Mutating a nanobody against a phage associated protein

The starting design is a 120-residue nanobody that sits against a largely helical surface of its target, a phage associated protein.

Target sequence: MNYIHFFSVELPDFMARNNQVAQTLGFGSERYWFWTVDAIAEICKKYHDDELVVKQFGLLFEWLEKQAEGVAQ

Starting nanobody: QVQLVESGGALVQPGGSLRLSCAASGFTDDYGMLSWYRQAPGKEREWVAAIIVVIDRTSYEDSVKGRFTISRDDARNTVYLQMNSLKPEDTAVYYCARYVKEDGEYETYWGQGTQVTVSS

In silico complex, binder last:
């Protein structure tokens, strides 16, 4: 498992794409969440459901949900 | 053929409990998100809860937090919605929906719904 590549390339690329999709589909919208879950699932599958990768995305998804709730105030 | 079938809806008194089931068949994997929605008479369908299988995460609409729990069995063919402390406002047809990506396209599959009525 190449964790340096995951944290230095895979994860930043995911965040950049997530930001673009948030602008296009609307942050916190139903289609935004569908895209986000699908993207996470593809990466987790690529890393064979590695425990660290899965848990990192779990924490990141929780953060995104909290941000969406704060925007909706 | 893909199919979602809800069951477990009933008439219960306020404060009661129900467990809804969503049985899935014909899907090629179970990595996606499964959600519960509800539609009360004269209202639009609204999101209630979701389970994200790949990261084992559950999320809930604020009005059901602490009362409803979404879960799945180890076989990954059935997802449950445990509903406790039911209120008349929870009366609705409950639908499960599954969002999957097939052949580069996003597809949402819906069940037929199960009626939950909370009334004395």
């Amino acid at each position: 498992m190449n964790y340096i590549h995951f944290f230095s390339v895979e994860l930043p690329d995911f965040m950049a794409r997530n930001n673009q999709v948030a602008q296009t589909l609307g942050f916190g919208s139903e289609r935004y969440w569908f895209w986000t879950v699908d993207a996470i699932a593809e990466i987790c599958k690529k890393y064979h459901d590695d425990e660290l990768v899965v848990k990192q995305f779990g924490l990141l998804f929780e953060w995104l949900e909290k941000q969406a709730e704060g925007v909706a105030q | 053929q893909v199919q979602l079938v809800e069951s477990g809806g009933a008439l219960v008194q306020p404060g009661g409990s129900l467990r809804l089931s969503c049985a899935a068949s014909g899907f090629t994997d179970d990595y996606g998100m499964l959600s519960w929605y509800r539609q009360a008479p004269g209202k639009e369908r609204e999101w209630v809860a979701a389970i994200i299988v790949v990261i084992d995460r559950t999320s809930y609409e604020d009005s059901v937090k602490g009362r409803f729990t979404i879960s799945r069995d180890d076989a990954r063919n059935t997802v449950y919605l445990q509903m406790n402390s039911l209120k008349p406002e929870d009366t609705a047809v409950y639908y499960c929906a599954r969002y999957v990506k097939e052949d580069g396209e996003y597809e949402t599959y819906w069940g037929q719904g199960t009626q939950v009525t909370v009334s004395s």

Structures and outcomes here are computed, not measured, so every verdict on binding is a prediction from a modeled interface score. Numbering runs sequentially along each chain rather than by an antibody scheme.

In CDR2, I52, V54 and I55 cover a hydrophobic patch formed by target V37, A41, C44, F57, G58 and F61, while R57 and S59 reach target E65. CDR1 sets M33 against target F34 and V37, and Y31 hydrogen-bonds to target D49. CDR3 meets target F34, D38 and E42. Each mutant is built on and compared with the best so far, called the working design.

1. Problem: What does S59G in CDR2 do? Solution: It is predicted to diminish binding. Glycine lacks the hydroxyl that hydrogen-bonds to target E65 and may also loosen the backbone, though the mutant has no reliable pose to confirm this.

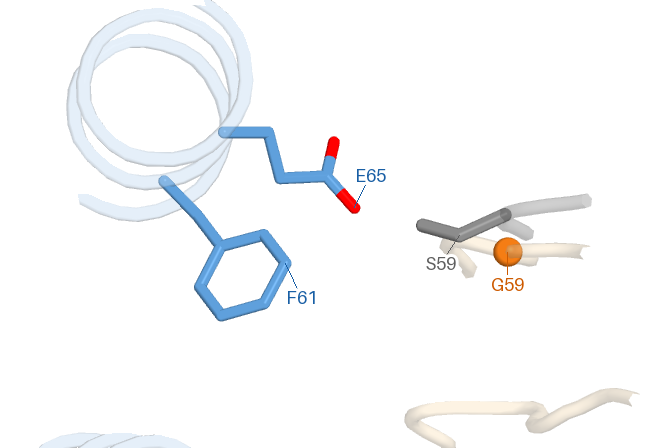
S59G beside target F61 and E65, with the old side chain gray, the new one orange and target residues blue. Each close-up shows one of several predicted models, with close polar atoms joined by dashes; the text counts only contacts that most of the models share.

2. Problem: How does CDR2 take I55R+R57H? Solution: The mutant badly underperforms in silico and cannot be placed with confidence. I55 normally rests on target F57, G58 and F61, and R57 forms a salt bridge with target E65. Forcing a charge into the hydrophobic patch is a plausible cost, but the two mutations are not separated here.

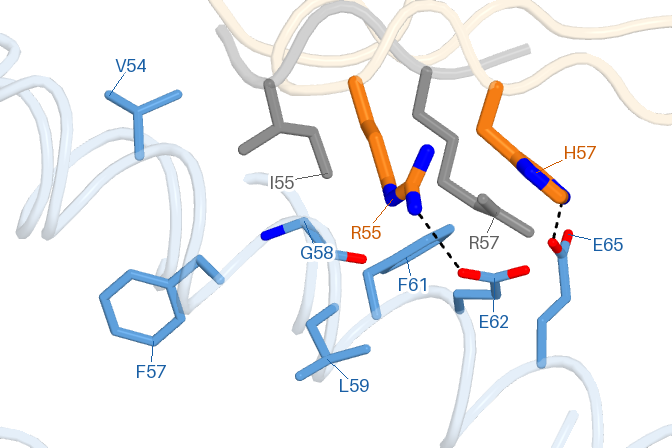
I55R+R57H with target F57, G58, F61, E62 and E65.

3. Problem: What follows from I52Y+Y99W+Y106N, spanning CDR2 and CDR3? Solution: The result is inferior by the score, with an uncertain pose. Larger side chains may crowd position 52 against target V37 and F61, and position 99 against target F34. Asparagine may be too short to reproduce Y106's hydrogen bond to target D38.

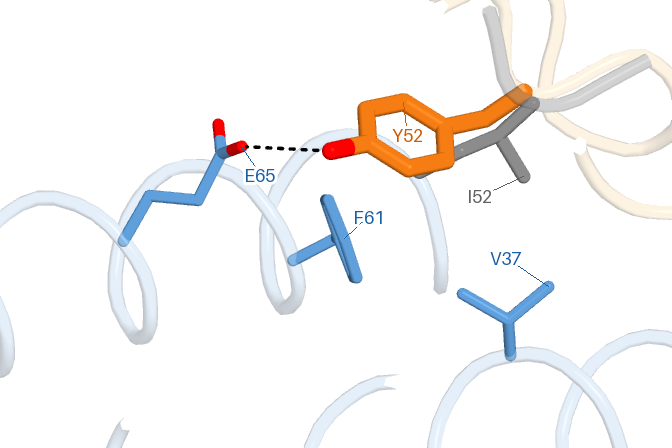
I52Y near target V37, F61 and E65.

4. Problem: How does D29W+R57V+Y99M, one mutation per CDR, fare? Solution: It is predicted to be damaging. D29 only grazes target K45, whereas valine cannot keep R57's salt bridge to target E65 and methionine removes the ring lying on target F34. Without a trustworthy pose, these remain candidate explanations.

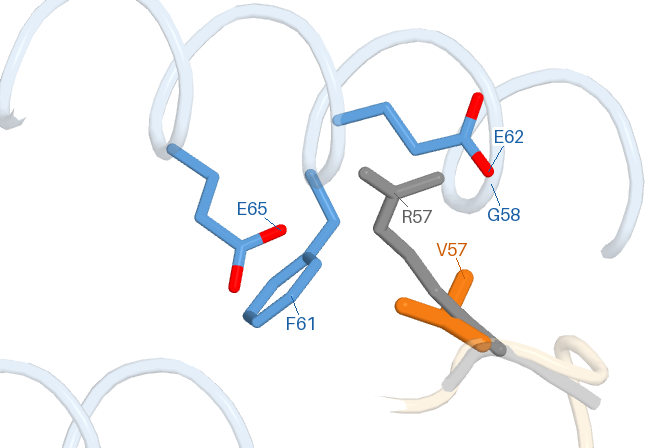
R57V with target G58, F61, E62 and E65.

5. Problem: What about I55L+R57H+T58R, all in CDR2? Solution: This mutant outperforms in silico and becomes the working design. L55 keeps isoleucine's contacts and adds target I40, suggesting that leucine's shape fits the patch better. H57 trades the salt bridge for a hydrogen bond to target E65 and still lies against target F61 and E62. R58 makes no lasting contact, and binder V54 loses touch with target A41. Since R57H appears here too, I55R is the likelier liability in mutant 2.

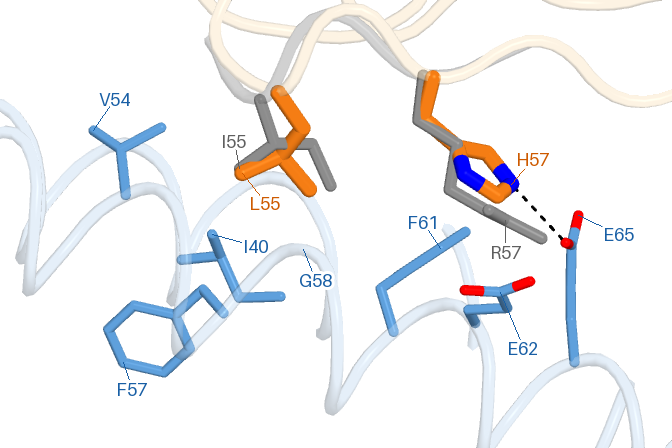
I55L+R57H among target I40, F57, G58, F61, E62 and E65.

6. Problem: What is the effect of Y31T+I52Y+Y99F, across all three CDRs? Solution: Binding is predicted to diminish sharply. T31 gives up tyrosine's contacts with target A41, K45 and D49. Y52 and F99 retain their packing partners, but H57 stops packing against target E65, and Y106 against target F34. A bulky Y52 may shift its neighbors, although no single mutation can be blamed.

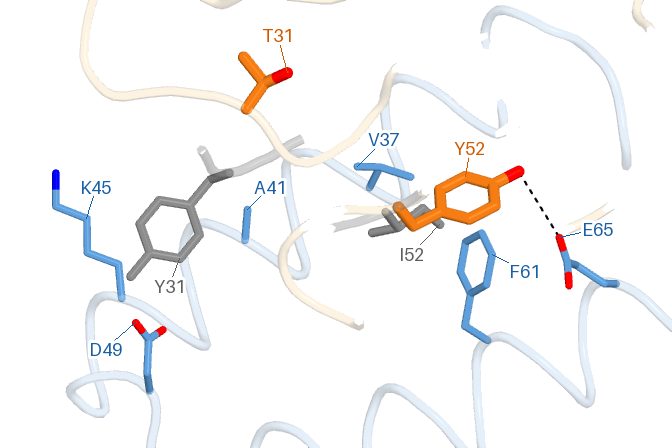
Y31T+I52Y with target V37, A41, K45, D49 and F61.

7. Problem: How does CDR1 respond to Y31A+G32L? Solution: The pair is predicted to boost binding and is carried forward. A31 loses the hydrogen bond to target D49, and L32 only brushes target V37, D38 and A41. Binder V54 regains target A41, yet D29 loses a salt bridge to target K45, Y106 leaves target F34 and W35, and D62 nears the like-charged target E69. The contacts do not explain the gain, but Y31 is evidently dispensable here.

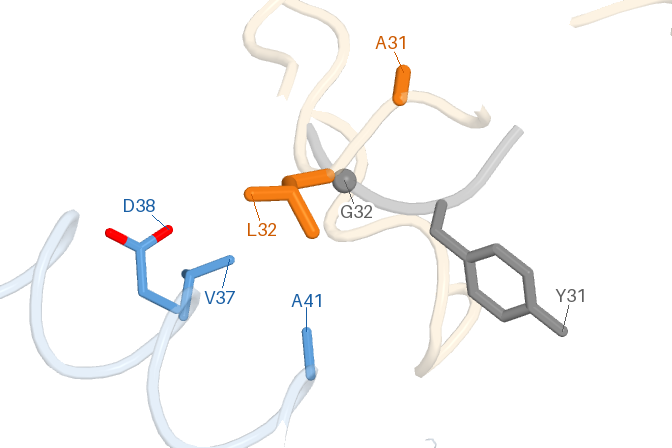
Y31A+G32L near target V37, D38 and A41, with the old binder laid onto the new pose.

8. Problem: What comes of L34M+L55I+Y99F, again one per CDR? Solution: It is predicted to be tolerated, scoring about level, so the working design stays. Binder position 34 has no steady contact either way. I55 loses target I40, and F99 keeps target F34 but releases target D38. Meanwhile L32 and K101 settle against target D38, and Y106 against target F34. Gains and losses may cancel.

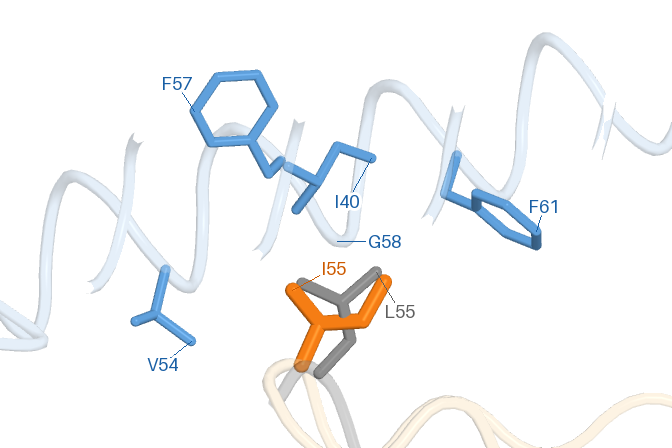
L55I beside target I40, F57, G58 and F61.

9. Problem: What does V54I in CDR2 change? Solution: The score is essentially unchanged, and the mutation is not kept. Isoleucine stays on target C44 while exchanging target A41 for target D49 and V54. The extra carbon seems to relocate the packing without improving it.

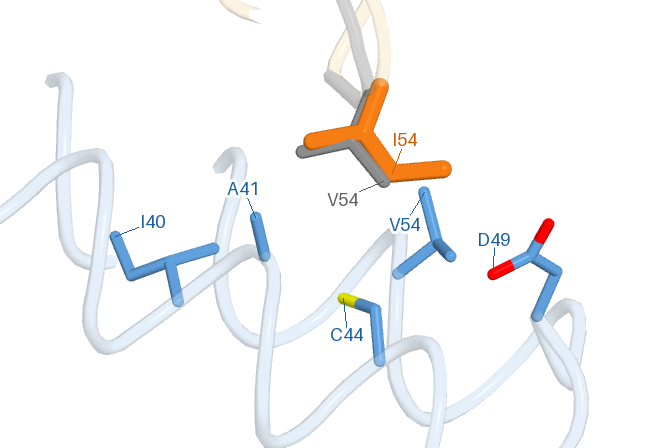
Binder V54I with target A41, C44, D49 and V54.

10. Problem: How does I52M in CDR2 compare? Solution: It underperforms in silico. Methionine keeps target V37 and F61 and adds target I40, while L32 gains target D38, so the contacts alone do not account for the drop. Compact, branched isoleucine may suit this spot better than either a flexible chain or a large ring.

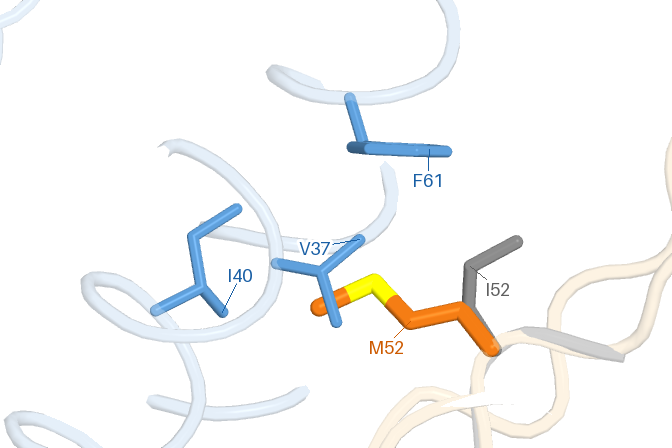
I52M against target V37, I40 and F61.

11. Problem: What happens with V54I+H57F in CDR2? Solution: The mutant is far inferior by the score. I54 touches target A41 and C44, just as valine does. The new phenylalanine lies on target F61 and E62 but cannot hydrogen-bond to target E65. Because V54I alone is neutral, H57F is the likely cause, suggesting that this acidic edge prefers a polar partner.

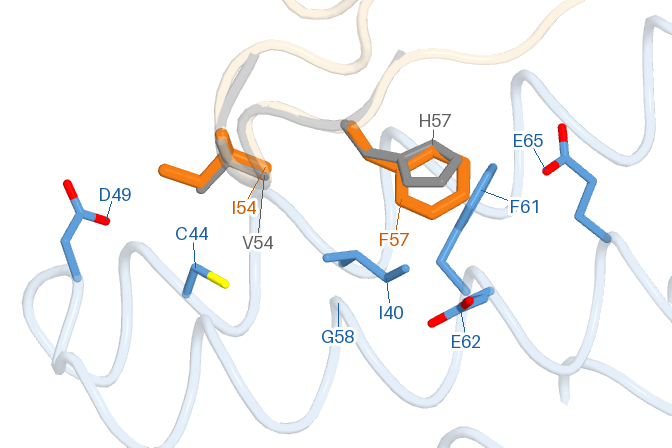
V54I+H57F with target C44, F61, E62 and E65.

12. Problem: What does Y99F in CDR3 do alone? Solution: It is predicted to be advantageous and joins the working design. The ring stays on target F34 while its contact and hydrogen bond with target D38 disappear. L32 and K101 now press against that aspartate, and Y106 against target F34, so removing the hydroxyl may let the neighbors fit more closely. In mutant 8, the accompanying mutations apparently offset this benefit.

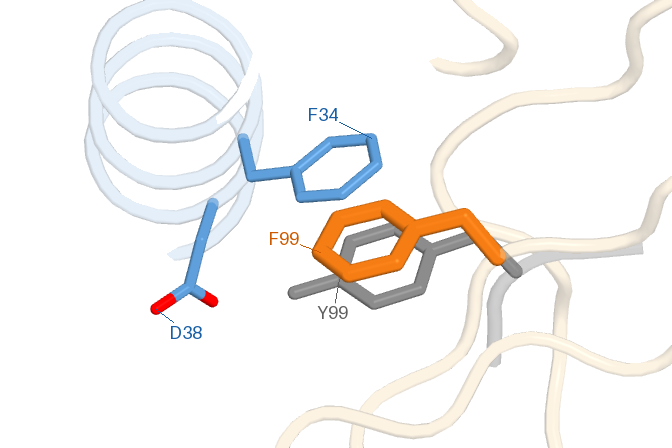
Y99F beside target F34 and D38.

13. Problem: How does CDR3 take K101I? Solution: Predicted binding diminishes. Isoleucine still touches target D38 but cannot form lysine's salt bridge, which points to the positive charge as the useful feature.

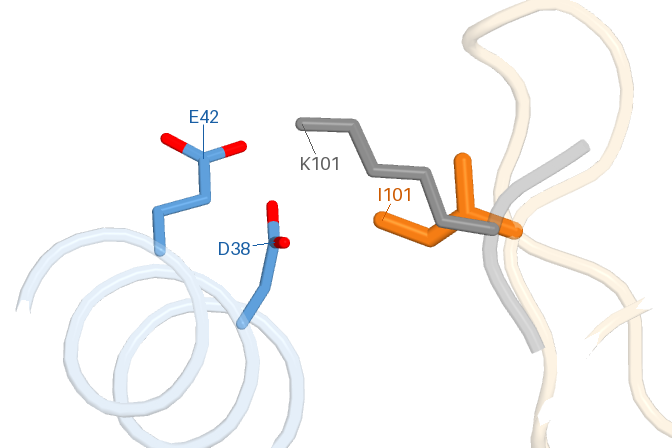
K101I near target D38 and E42.

14. Problem: What results from L32D+Y106L, in CDR1 and CDR3? Solution: The combination is predicted to be damaging. D32 puts a negative charge beside target D38. L106 holds on to target F34 but loses target W35 and D38, including the hydrogen bond. Repulsion, lost contact or both could be responsible.

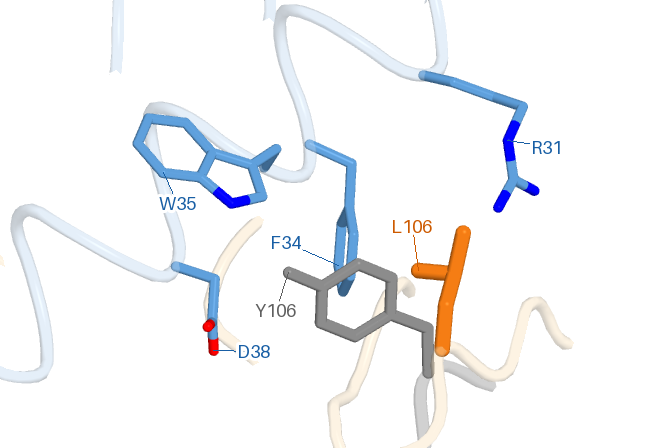
Y106L with target R31, F34, W35 and D38.

15. Problem: How does L32V+L55D+Y106W, touching every CDR, perform? Solution: It underperforms heavily in silico, and no dependable pose emerges. Aspartate at 55 would bring a charge to the patch around target I40, F57 and F61, where shedding water is probably costly. V32 and W106 may also disturb the contacts around target D38.

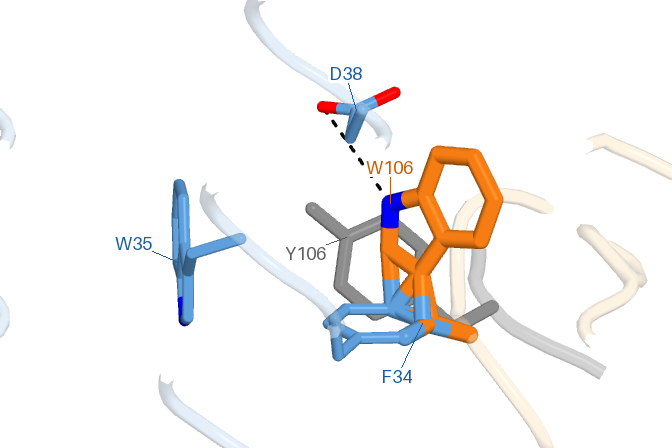
Y106W beside target F34, W35 and D38.

16. Problem: What does S59Y+K101Y+T108M, in CDR2 and CDR3, do? Solution: By the score it is greatly inferior, and its placement is unresolved. Y101 cannot form the salt bridge to target D38, and Y59 may be too large to preserve serine's hydrogen bond to target E65. T108 only skims target F34, so its role is unclear.

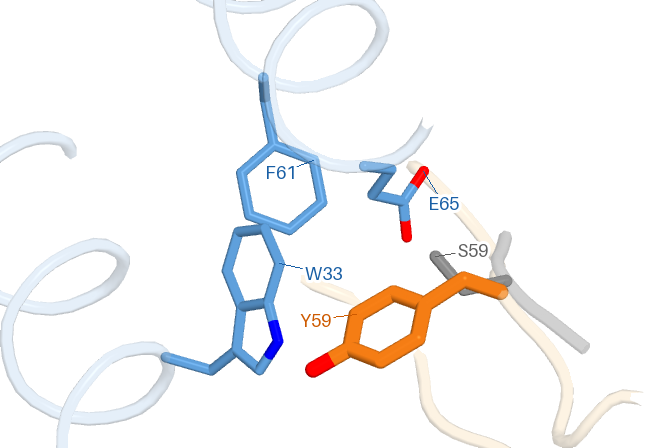
S59Y near target W33, F61 and E65.

The best design overall is mutant 12, which carries Y31A+G32L+I55L+R57H+T58R+Y99F. It is far superior to the start by the score, and its interface is predicted with confidence.

Final nanobody: QVQLVESGGALVQPGGSLRLSCAASGFTDDALMLSWYRQAPGKEREWVAAIIVVLDHRSYEDSVKGRFTISRDDARNTVYLQMNSLKPEDTAVYYCARFVKEDGEYETYWGQGTQVTVSS

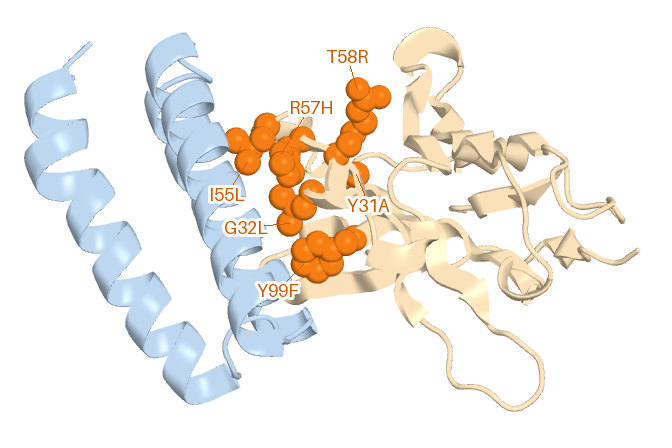
The final complex, with the target pale blue, the binder pale orange and side chains that differ from the start as orange spheres.

On the target's hydrophobic patch, the predictions favor aliphatic side chains: isoleucine at binder position 52, valine or isoleucine at 54, and leucine at 55. Beside it, they favor hydrogen-bonding partners for target E65, supplied by H57 and S59. Around target F34 and D38, they prefer phenylalanine at 99, a positive charge at 101 and tyrosine at 106, with A31 and L32 favored as a pair. The final model also has M33 on target F34 and V37, framework Y37 hydrogen-bonded to target E30, and framework K65 salt-bridged to target E69, though no mutant tests these.

The predictions argue against methionine at 52, glycine at 59, a nonpolar residue at 57 and losing the charge at 101. Less certainly, since the evidence comes from combined mutations, they disfavor tyrosine at 52, either charge at 55 and an acidic side chain next to target D38.